The target was a predicted transcriptional regulator from Legionella, possibly a single domain of it.

Target sequence: MITNESKEALAYLESLIGKKPTLGDHLLAIRQGEEMTQAAFAKQLGVSRHYLCDIEHNRRYVSPKAAAEFADKLGYSSKQFVRLCLQDMLNREGLDLLVDIQSAA

Starting minibinder sequence: NEREEELKKFQEAINKAAEIIKKEEEEAKKSKNPKEDMKELKEFAHRVLNIAKPKLEKYEDLQ

In silico complex, binder last:
């Protein structure tokens, strides 16, 4: 269970840096936290090392379908990876909008 | 259990990092080079956020 204190800490950090983390930022952080090479992480995701490198450096879009597949292979929330993917698209267009995703009924 | 204890320790670390960064922000604004000091602080805050956010969101969505 995530405390309100931690939610406030995350909000403060986002406000201070003035930008939201991308899906590539998340993948890089996960890989480094697991102490994996790009080659090994790319193999787990089913992509080439070059493709992963592009994603981590925010040079390549990830489709919502690919983002969901990455989350499944890593044991992370598909909903949150898809949200980040869509948020990245809006951010690149310069739109100041927040994406929130709900499961369909 | 070990998963809940690990999450608690991780949240405490994030909260402490945010408090440290808040103090450093106030010091940076008063410094002789506030723009440079704020740049370094924002880079550190960005790394902390990138580590923290995916882990916390994973627990929130999977619980």
């Amino acid at each position: 269970m995530i405390t309100n204190e931690s939610k406030e800490a995350l909000a403060y950090l986002e406000s201070l840096i003035g930008k939201k983390p991308t899906l590539g930022d998340h993948l890089l952080a996960i890989r480094q936290g697991e102490e994996m090479t790009q080659a090994a992480f790319a193999k787990q995701l089913g992509v080439s090392r070059h493709y992963l490198c592009d994603i981590e450096h925010n040079r390549r879009y990830v489709s919502p379908k690919a983002a969901a597949e990455f989350a499944d292979k890593l044991g992370y929330s598909s909903k949150q990876f898809v949200r980040l993917c869509l948020q990245d698209m809006l951010n690149r267009e310069g739109l100041d909008l927040l994406v929130d995703i709900q499961s369909a009924a | 259990n070990e998963r809940e204890e690990e999450l608690k320790k991780f949240q405490e670390a994030i909260n402490k990092a945010a408090e440290i960064i808040k103090k450093e922000e106030e010091e940076a604004k008063k410094s002789k080079n506030p723009k440079e000091d704020m740049k370094e602080l924002k880079e550190f805050a960005h790394r902390v956020l990138n580590i923290a956010k995916p882990k916390l969101e994973k627990y929130e969505d999977l619980q």

All structures and outcomes here come from computation, and no affinity was measured.

The first mutant, E25F+L41F, underperformed the starting design in silico. It put a phenylalanine in each of the binder's two helices. Neither design could be placed reliably on the target, so no contact explained the drop, and the start remained the running best.

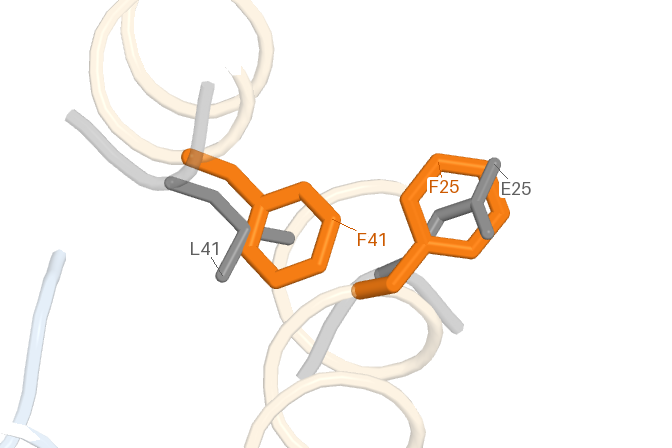
E25F+L41F, with the old binder laid onto the new pose and no target residue near enough to draw; close-ups show old side chains in gray, new ones in orange and target residues in blue. Dashes in these pictures mark polar contacts in a single prediction; the discussion ignores those that don't recur across predictions.

I51T+D61P left the modelled interaction about the same. Both edits lay in helix 2, one making a hydrophobic position more polar and the other placing a proline near the C-terminus. The pose stayed uncertain, and neither was kept.

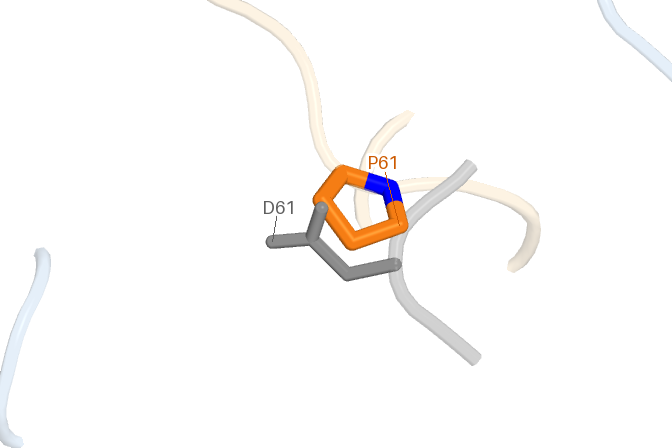
D61P, with the old binder laid onto the new pose and no target residue close enough to show.

For A18G, the predicted effect was negative. With no dependable pose, the cause could only be inferred: glycine removes the methyl group and favors a helix less than alanine does, which may have loosened helix 1.

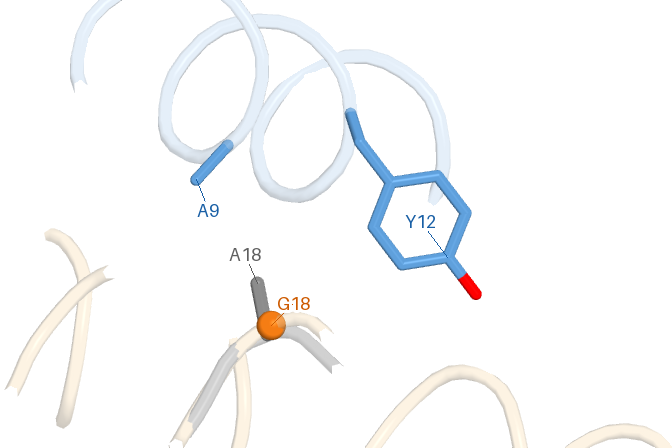
A18G with target Ala9 and Tyr12.

N15S+I51V+L56Y made no appreciable difference in silico and was dropped. It shortened one side chain in each helix and added an aromatic ring to helix 2, but the binder's position on the target remained unresolved.

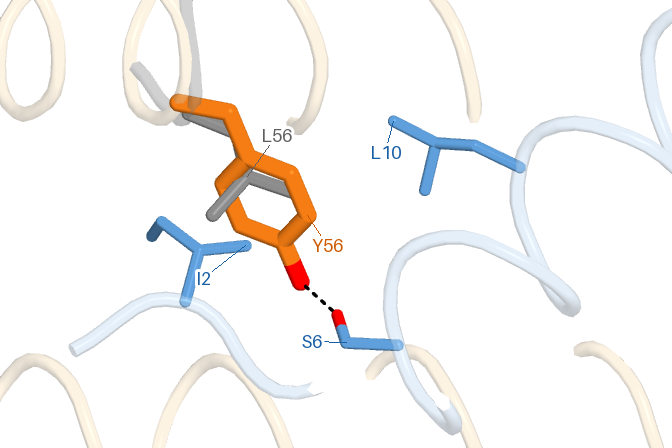
L56Y with target Ile2, Ser6 and Leu10.

I14M+K22V+N50W was less likely to bind, by the model. It changed a hydrophobic residue and removed a charge in helix 1, and added a bulky indole to helix 2. There were still no trustworthy contacts, and no edit could be singled out.

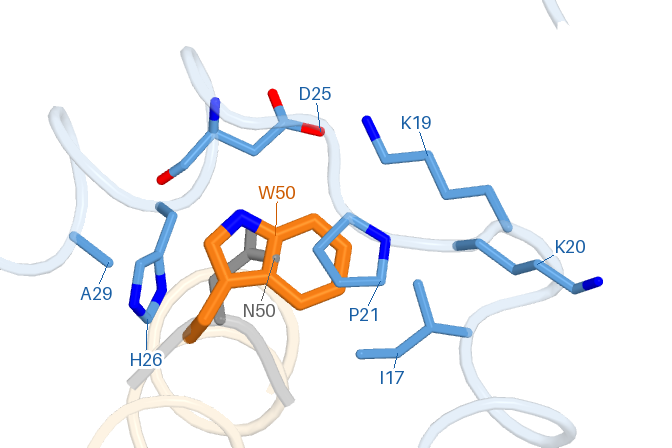
N50W with target residues including Pro21, Asp25, His26 and Ala29.

With N15R, the modelled interaction got weaker. A small neutral amide in helix 1 became a long, positively charged side chain. The pose was too uncertain to tell whether size or charge was responsible.

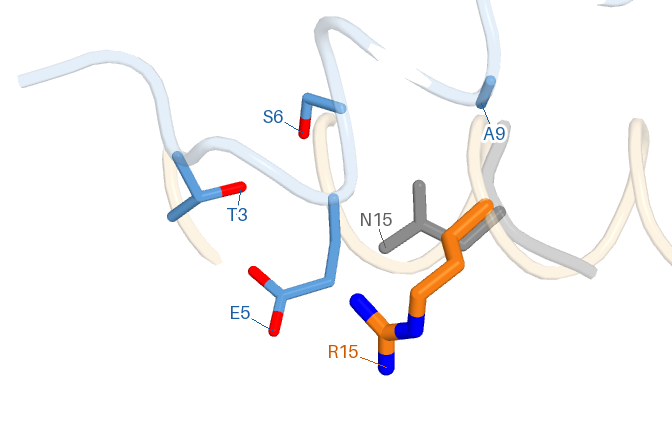
N15R with target Thr3, Glu5, Ser6 and Ala9.

A18M was expected to reduce affinity, and it too lacked a reliable pose. Since alanine had outperformed both a smaller and a larger residue in silico, binder position 18 seemed to suit a compact side chain that favors a helix.

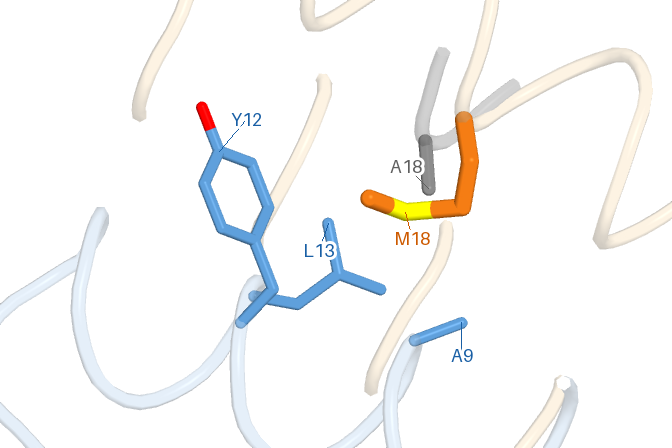
A18M with target Ala9, Tyr12 and Leu13.

P54V outperformed the starting design in silico and became the running best. The binder now had a well-defined pose, with Val54 lying against target His26, Ile30 and Tyr76. Proline lacks the backbone NH needed for helical hydrogen bonding, so its removal probably made helix 2 more regular, while valine supplied a nonpolar surface suited to this largely hydrophobic patch.

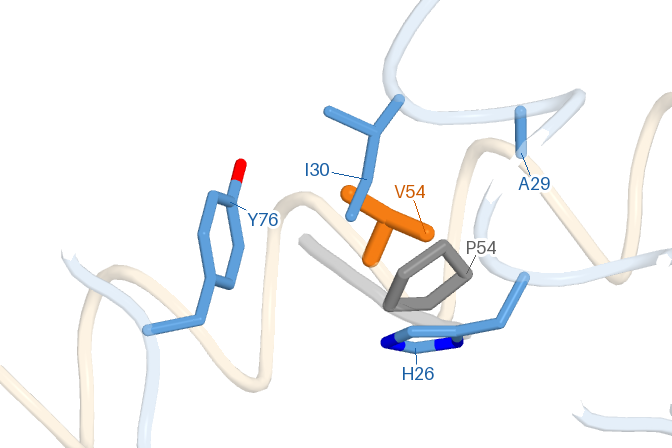
P54V with target His26, Ala29, Ile30 and Tyr76.

E25K had a strongly negative predicted effect. In the running best, Glu25 of helix 1 hydrogen-bonded to target Tyr12 and rested against Leu16; with lysine, the model could no longer place the binder reliably. A carboxylate can accept a hydrogen bond from a tyrosine hydroxyl, whereas charged lysine cannot. That was a likely cause, although the charge reversal could also have disturbed the binder itself.

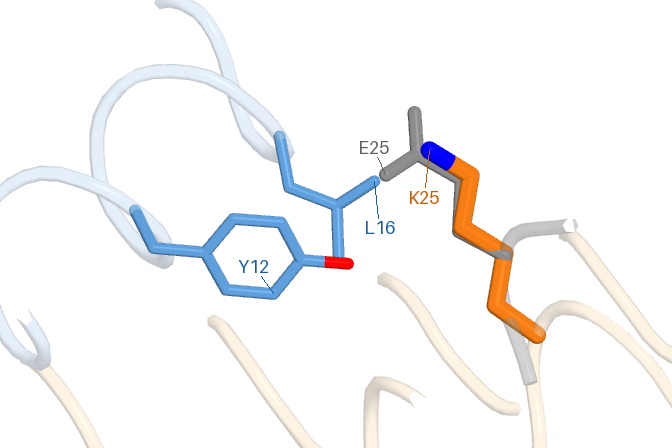
E25K with target Tyr12 and Leu16.

The modelled interaction got stronger with N15V+K22R+D61E, and all three edits were carried forward. In helix 1, Val15 gave up the hydrogen bonds that Asn15 had made to target Glu5 and Ser6 but stayed against Glu5, and Arg22 lay on Tyr12 as the lysine had. In helix 2, Asp61 had only grazed target Ser77, whereas the longer Glu61 packed against it and hydrogen-bonded to its backbone. Binder Lys53 also gained contact with Pro21. The extra reach at position 61 plausibly helped, but its share could not be separated from the others.

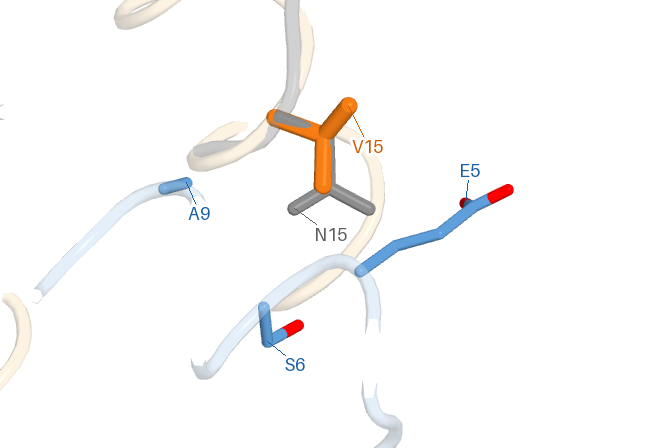
N15V with target Glu5, Ser6 and Ala9.

N50V+K53A was expected to enhance affinity and became the running best. Both edits were in helix 2. Val50 kept the contact that Asn50 had with target Asp25 and added Pro21. Ala53 gave up the lysine's packing on Pro21 and its salt bridge to Glu14, and only brushed His26. Binder Glu57 gained a hydrogen bond to His26 while leaving Gln80, and Glu61 lost its bond to the Ser77 backbone. Smaller, nonpolar side chains may have seated the helix better; in any case, the salt bridge was dispensable in this pair.

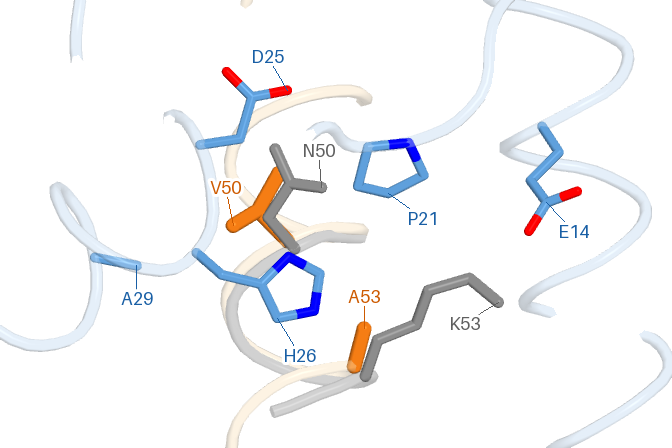
N50V+K53A with target Glu14, Pro21, Asp25, His26 and Ala29.

E4M+Q11Y+H46N was far less likely to bind, by the model. In helix 1, Gln11 had hydrogen-bonded to the backbone of target Met1 and Thr3 and to the side chains of Thr3 and Ser6. Tyr11 packed on Met1, Ile2 and Ser6 but made none of those bonds. In helix 2, Asn46 stayed on Ile17 but lost the histidine's packing and hydrogen bond with Asp25. Binder Glu57 also lost a salt bridge to Arg83. New contacts, including binder Met4 against target Met1, evidently did not compensate, though the decisive edit was unclear.

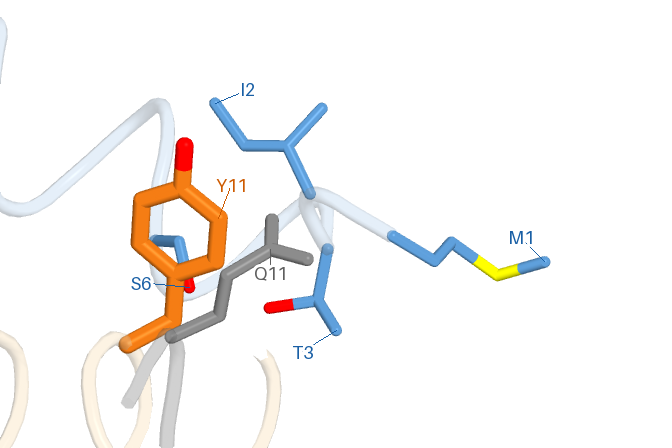
Q11Y with target Met1, Ile2, Thr3 and Ser6.

L7R+A52E+K58E greatly underperformed the running best in silico, and no reliable pose remained. Leu7 in helix 1 and Ala52 in helix 2 had lightly touched target Met1 and Leu10, respectively, so those edits put charges beside nonpolar side chains. Lys58 had packed on Tyr76 and donated a hydrogen bond to the Gly75 backbone, which glutamate cannot do. Any of the three could have contributed.

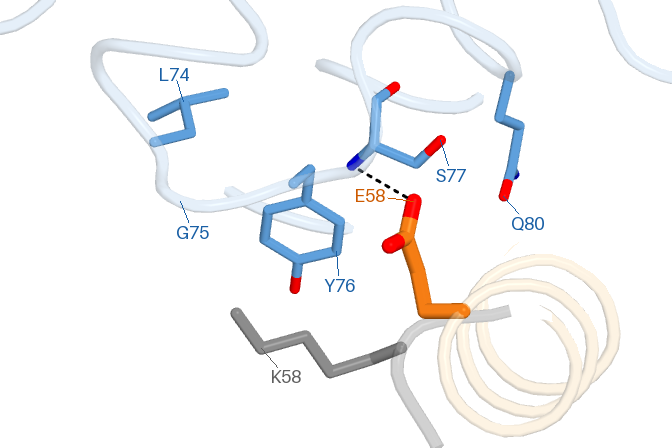
K58E with target residues including Gly75, Tyr76 and Ser77.

For E4D, the predicted effect was essentially neutral. Neither acid held a lasting contact with the target from this spot near the start of helix 1, which probably explained why shortening it mattered so little. Glu4 was retained.

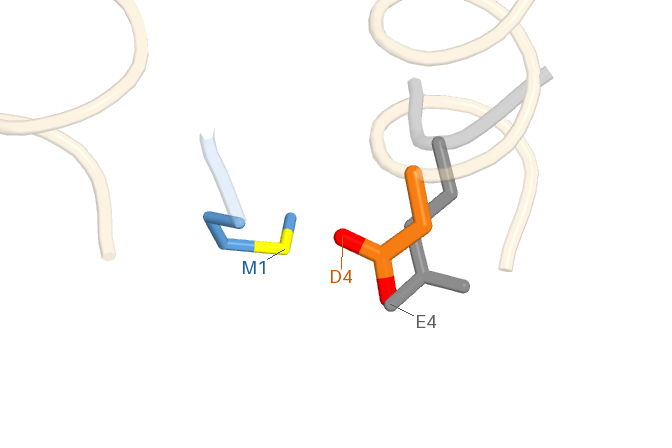
E4D with target Met1.

The modelled interaction got weaker with I14V+L49Y+L56I. Each new residue kept its predecessor's target partners: Val14 grazed Ala9 and Leu10, Ile56 lay on Ile2, and Tyr49 sat among Leu10, Leu13, Glu14, Ile17 and Pro21. Elsewhere, helix 1 gained some packing, while binder Ala45 lost Ile17 and Glu57 lost its hydrogen bond to His26. A larger, more polar tyrosine may have fitted the mostly aliphatic pocket less well than leucine, but the contacts did not settle this.

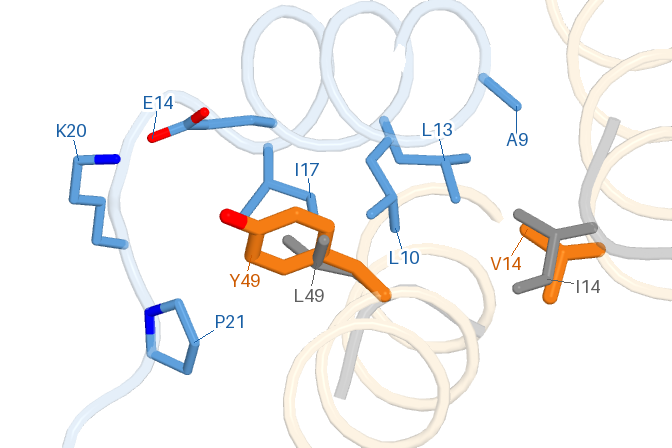
L49Y+I14V with target residues including Ala9, Leu10, Leu13, Ile17 and Pro21.

Q11N+A52W was expected to reduce affinity. Asn11 kept hydrogen bonds to the target Met1 backbone and Ser6, but lost those to Thr3 and the packing on Ile2. Trp52 pressed more fully on Leu10 than alanine had, while binder Glu57 lost its salt bridge to Arg83 and Glu60 left Ile2. The shorter amide may have lacked the reach of glutamine, or the indole may have shifted helix 2.

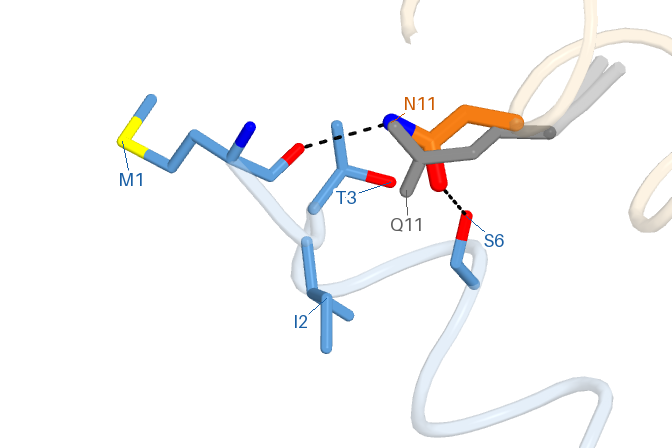
Q11N with target Met1, Ile2, Thr3 and Ser6.

Q11K+V15L+E57Y had a large negative predicted effect and left the binder without a dependable pose. The edits removed the Gln11 amide that bonded to the target's N-terminus, enlarged the residue beside target Glu5, and took away the Glu57 carboxylate that engaged His26 and Arg83. Every replacement of Gln11 had now come in a mutant that underperformed in silico, although always alongside other edits.

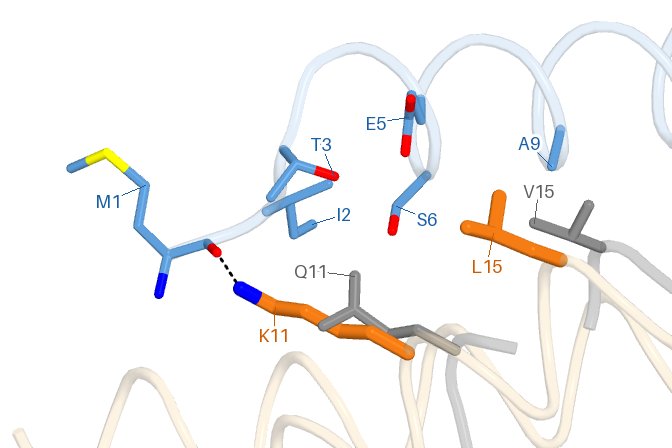
Q11K+V15L with target Met1, Ile2, Thr3, Glu5, Ser6 and Ala9.

H46M outperformed the running best in silico by a wide margin and took its place. His46 in helix 2 had packed on target Ile17 and Asp25 and hydrogen-bonded to Asp25. Met46 gave up that bond, kept both packing partners and added Pro21. Nearby, binder Arg47 reached Ala29, Val50 moved from Asp25 to His26 and Ala29, and Val54 left His26 and Ile30. A flexible, nonpolar side chain probably suited the Ile17 and Pro21 surface better than a polar ring. The earlier Asn46 had also lost the bond, but was short and polar and added no packing in return.

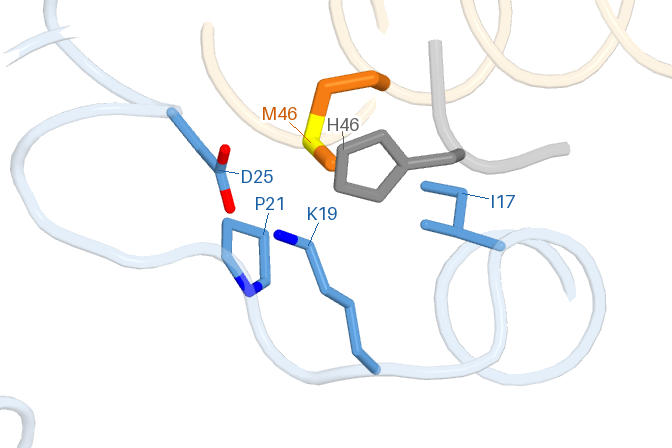
H46M with target Ile17, Lys19, Pro21 and Asp25.

A45D+E57R was much less likely to bind, by the model, and its pose became uncertain. Both edits were in helix 2, where Ala45 had sat against target Ile17 and Glu57 against Gln80. Aspartate brought a charge to a hydrophobic contact, while arginine reversed the charge at a position that had earlier paired with target Arg83. Either could have been disruptive.

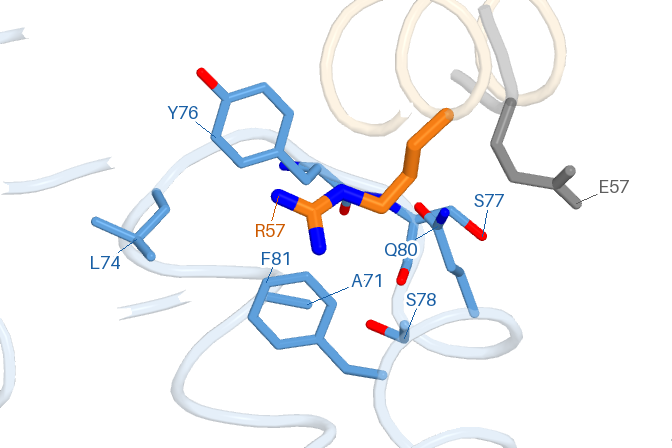
E57R, with the mutant laid onto the earlier design's pose, and target residues including Tyr76, Ser77, Gln80 and Phe81.

The best design overall was P54V+N15V+K22R+D61E+N50V+K53A+H46M. It far outperformed the start in silico and had a confidently predicted interface.

Final sequence: NEREEELKKFQEAIVKAAEIIRKEEEEAKKSKNPKEDMKELKEFAMRVLVIAAVKLEKYEELQ

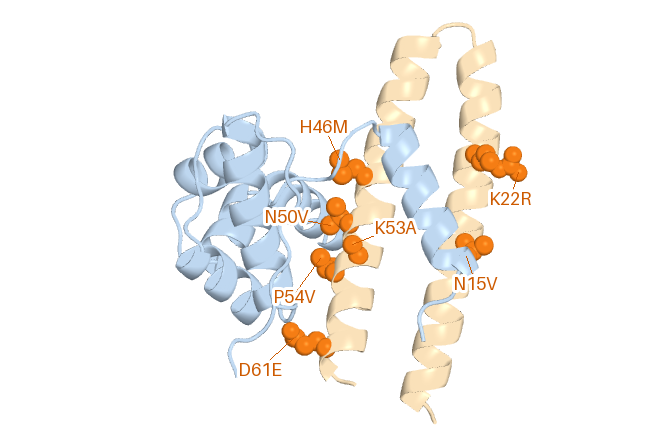
The whole final complex, with the target in pale blue, the binder in pale orange and the side chains that differ from the start as orange spheres.

Against this target, the predictions favor a mostly nonpolar face on binder helix 2. Leu49 lay at its center, covering target Leu10, Leu13, Ile17 and Pro21, with Ala45, Met46 and Val48 around it. Val50, Ile51 and Val54 extended the surface over target His26, Ala29, Ile30 and Tyr76. The clearest evidence, from single edits, was for a flexible hydrophobic residue at binder position 46 and for valine in place of proline at 54.

Around that face, the predictions favor polar groups with the right reach: binder Gln11 for target Met1, Thr3 and Ser6, and Glu25 for Tyr12. With less direct support, they also favor Lys58 against Tyr76, Glu57 against Gln80 and Glu61 bonding to Ser77. Helix 1 did best in silico with compact side chains where it passed target Glu5 and Ala9, namely Val15 and Ala18.

The predictions disfavor proline at binder position 54, lysine at 25, arginine at 15, and glycine or methionine at 18. Combined edits also argue, less firmly, against replacing Gln11 or Glu57, reversing the charge at 58, putting charges at 7, 45 or 52, and placing large aromatic residues at 49, 50 or 52.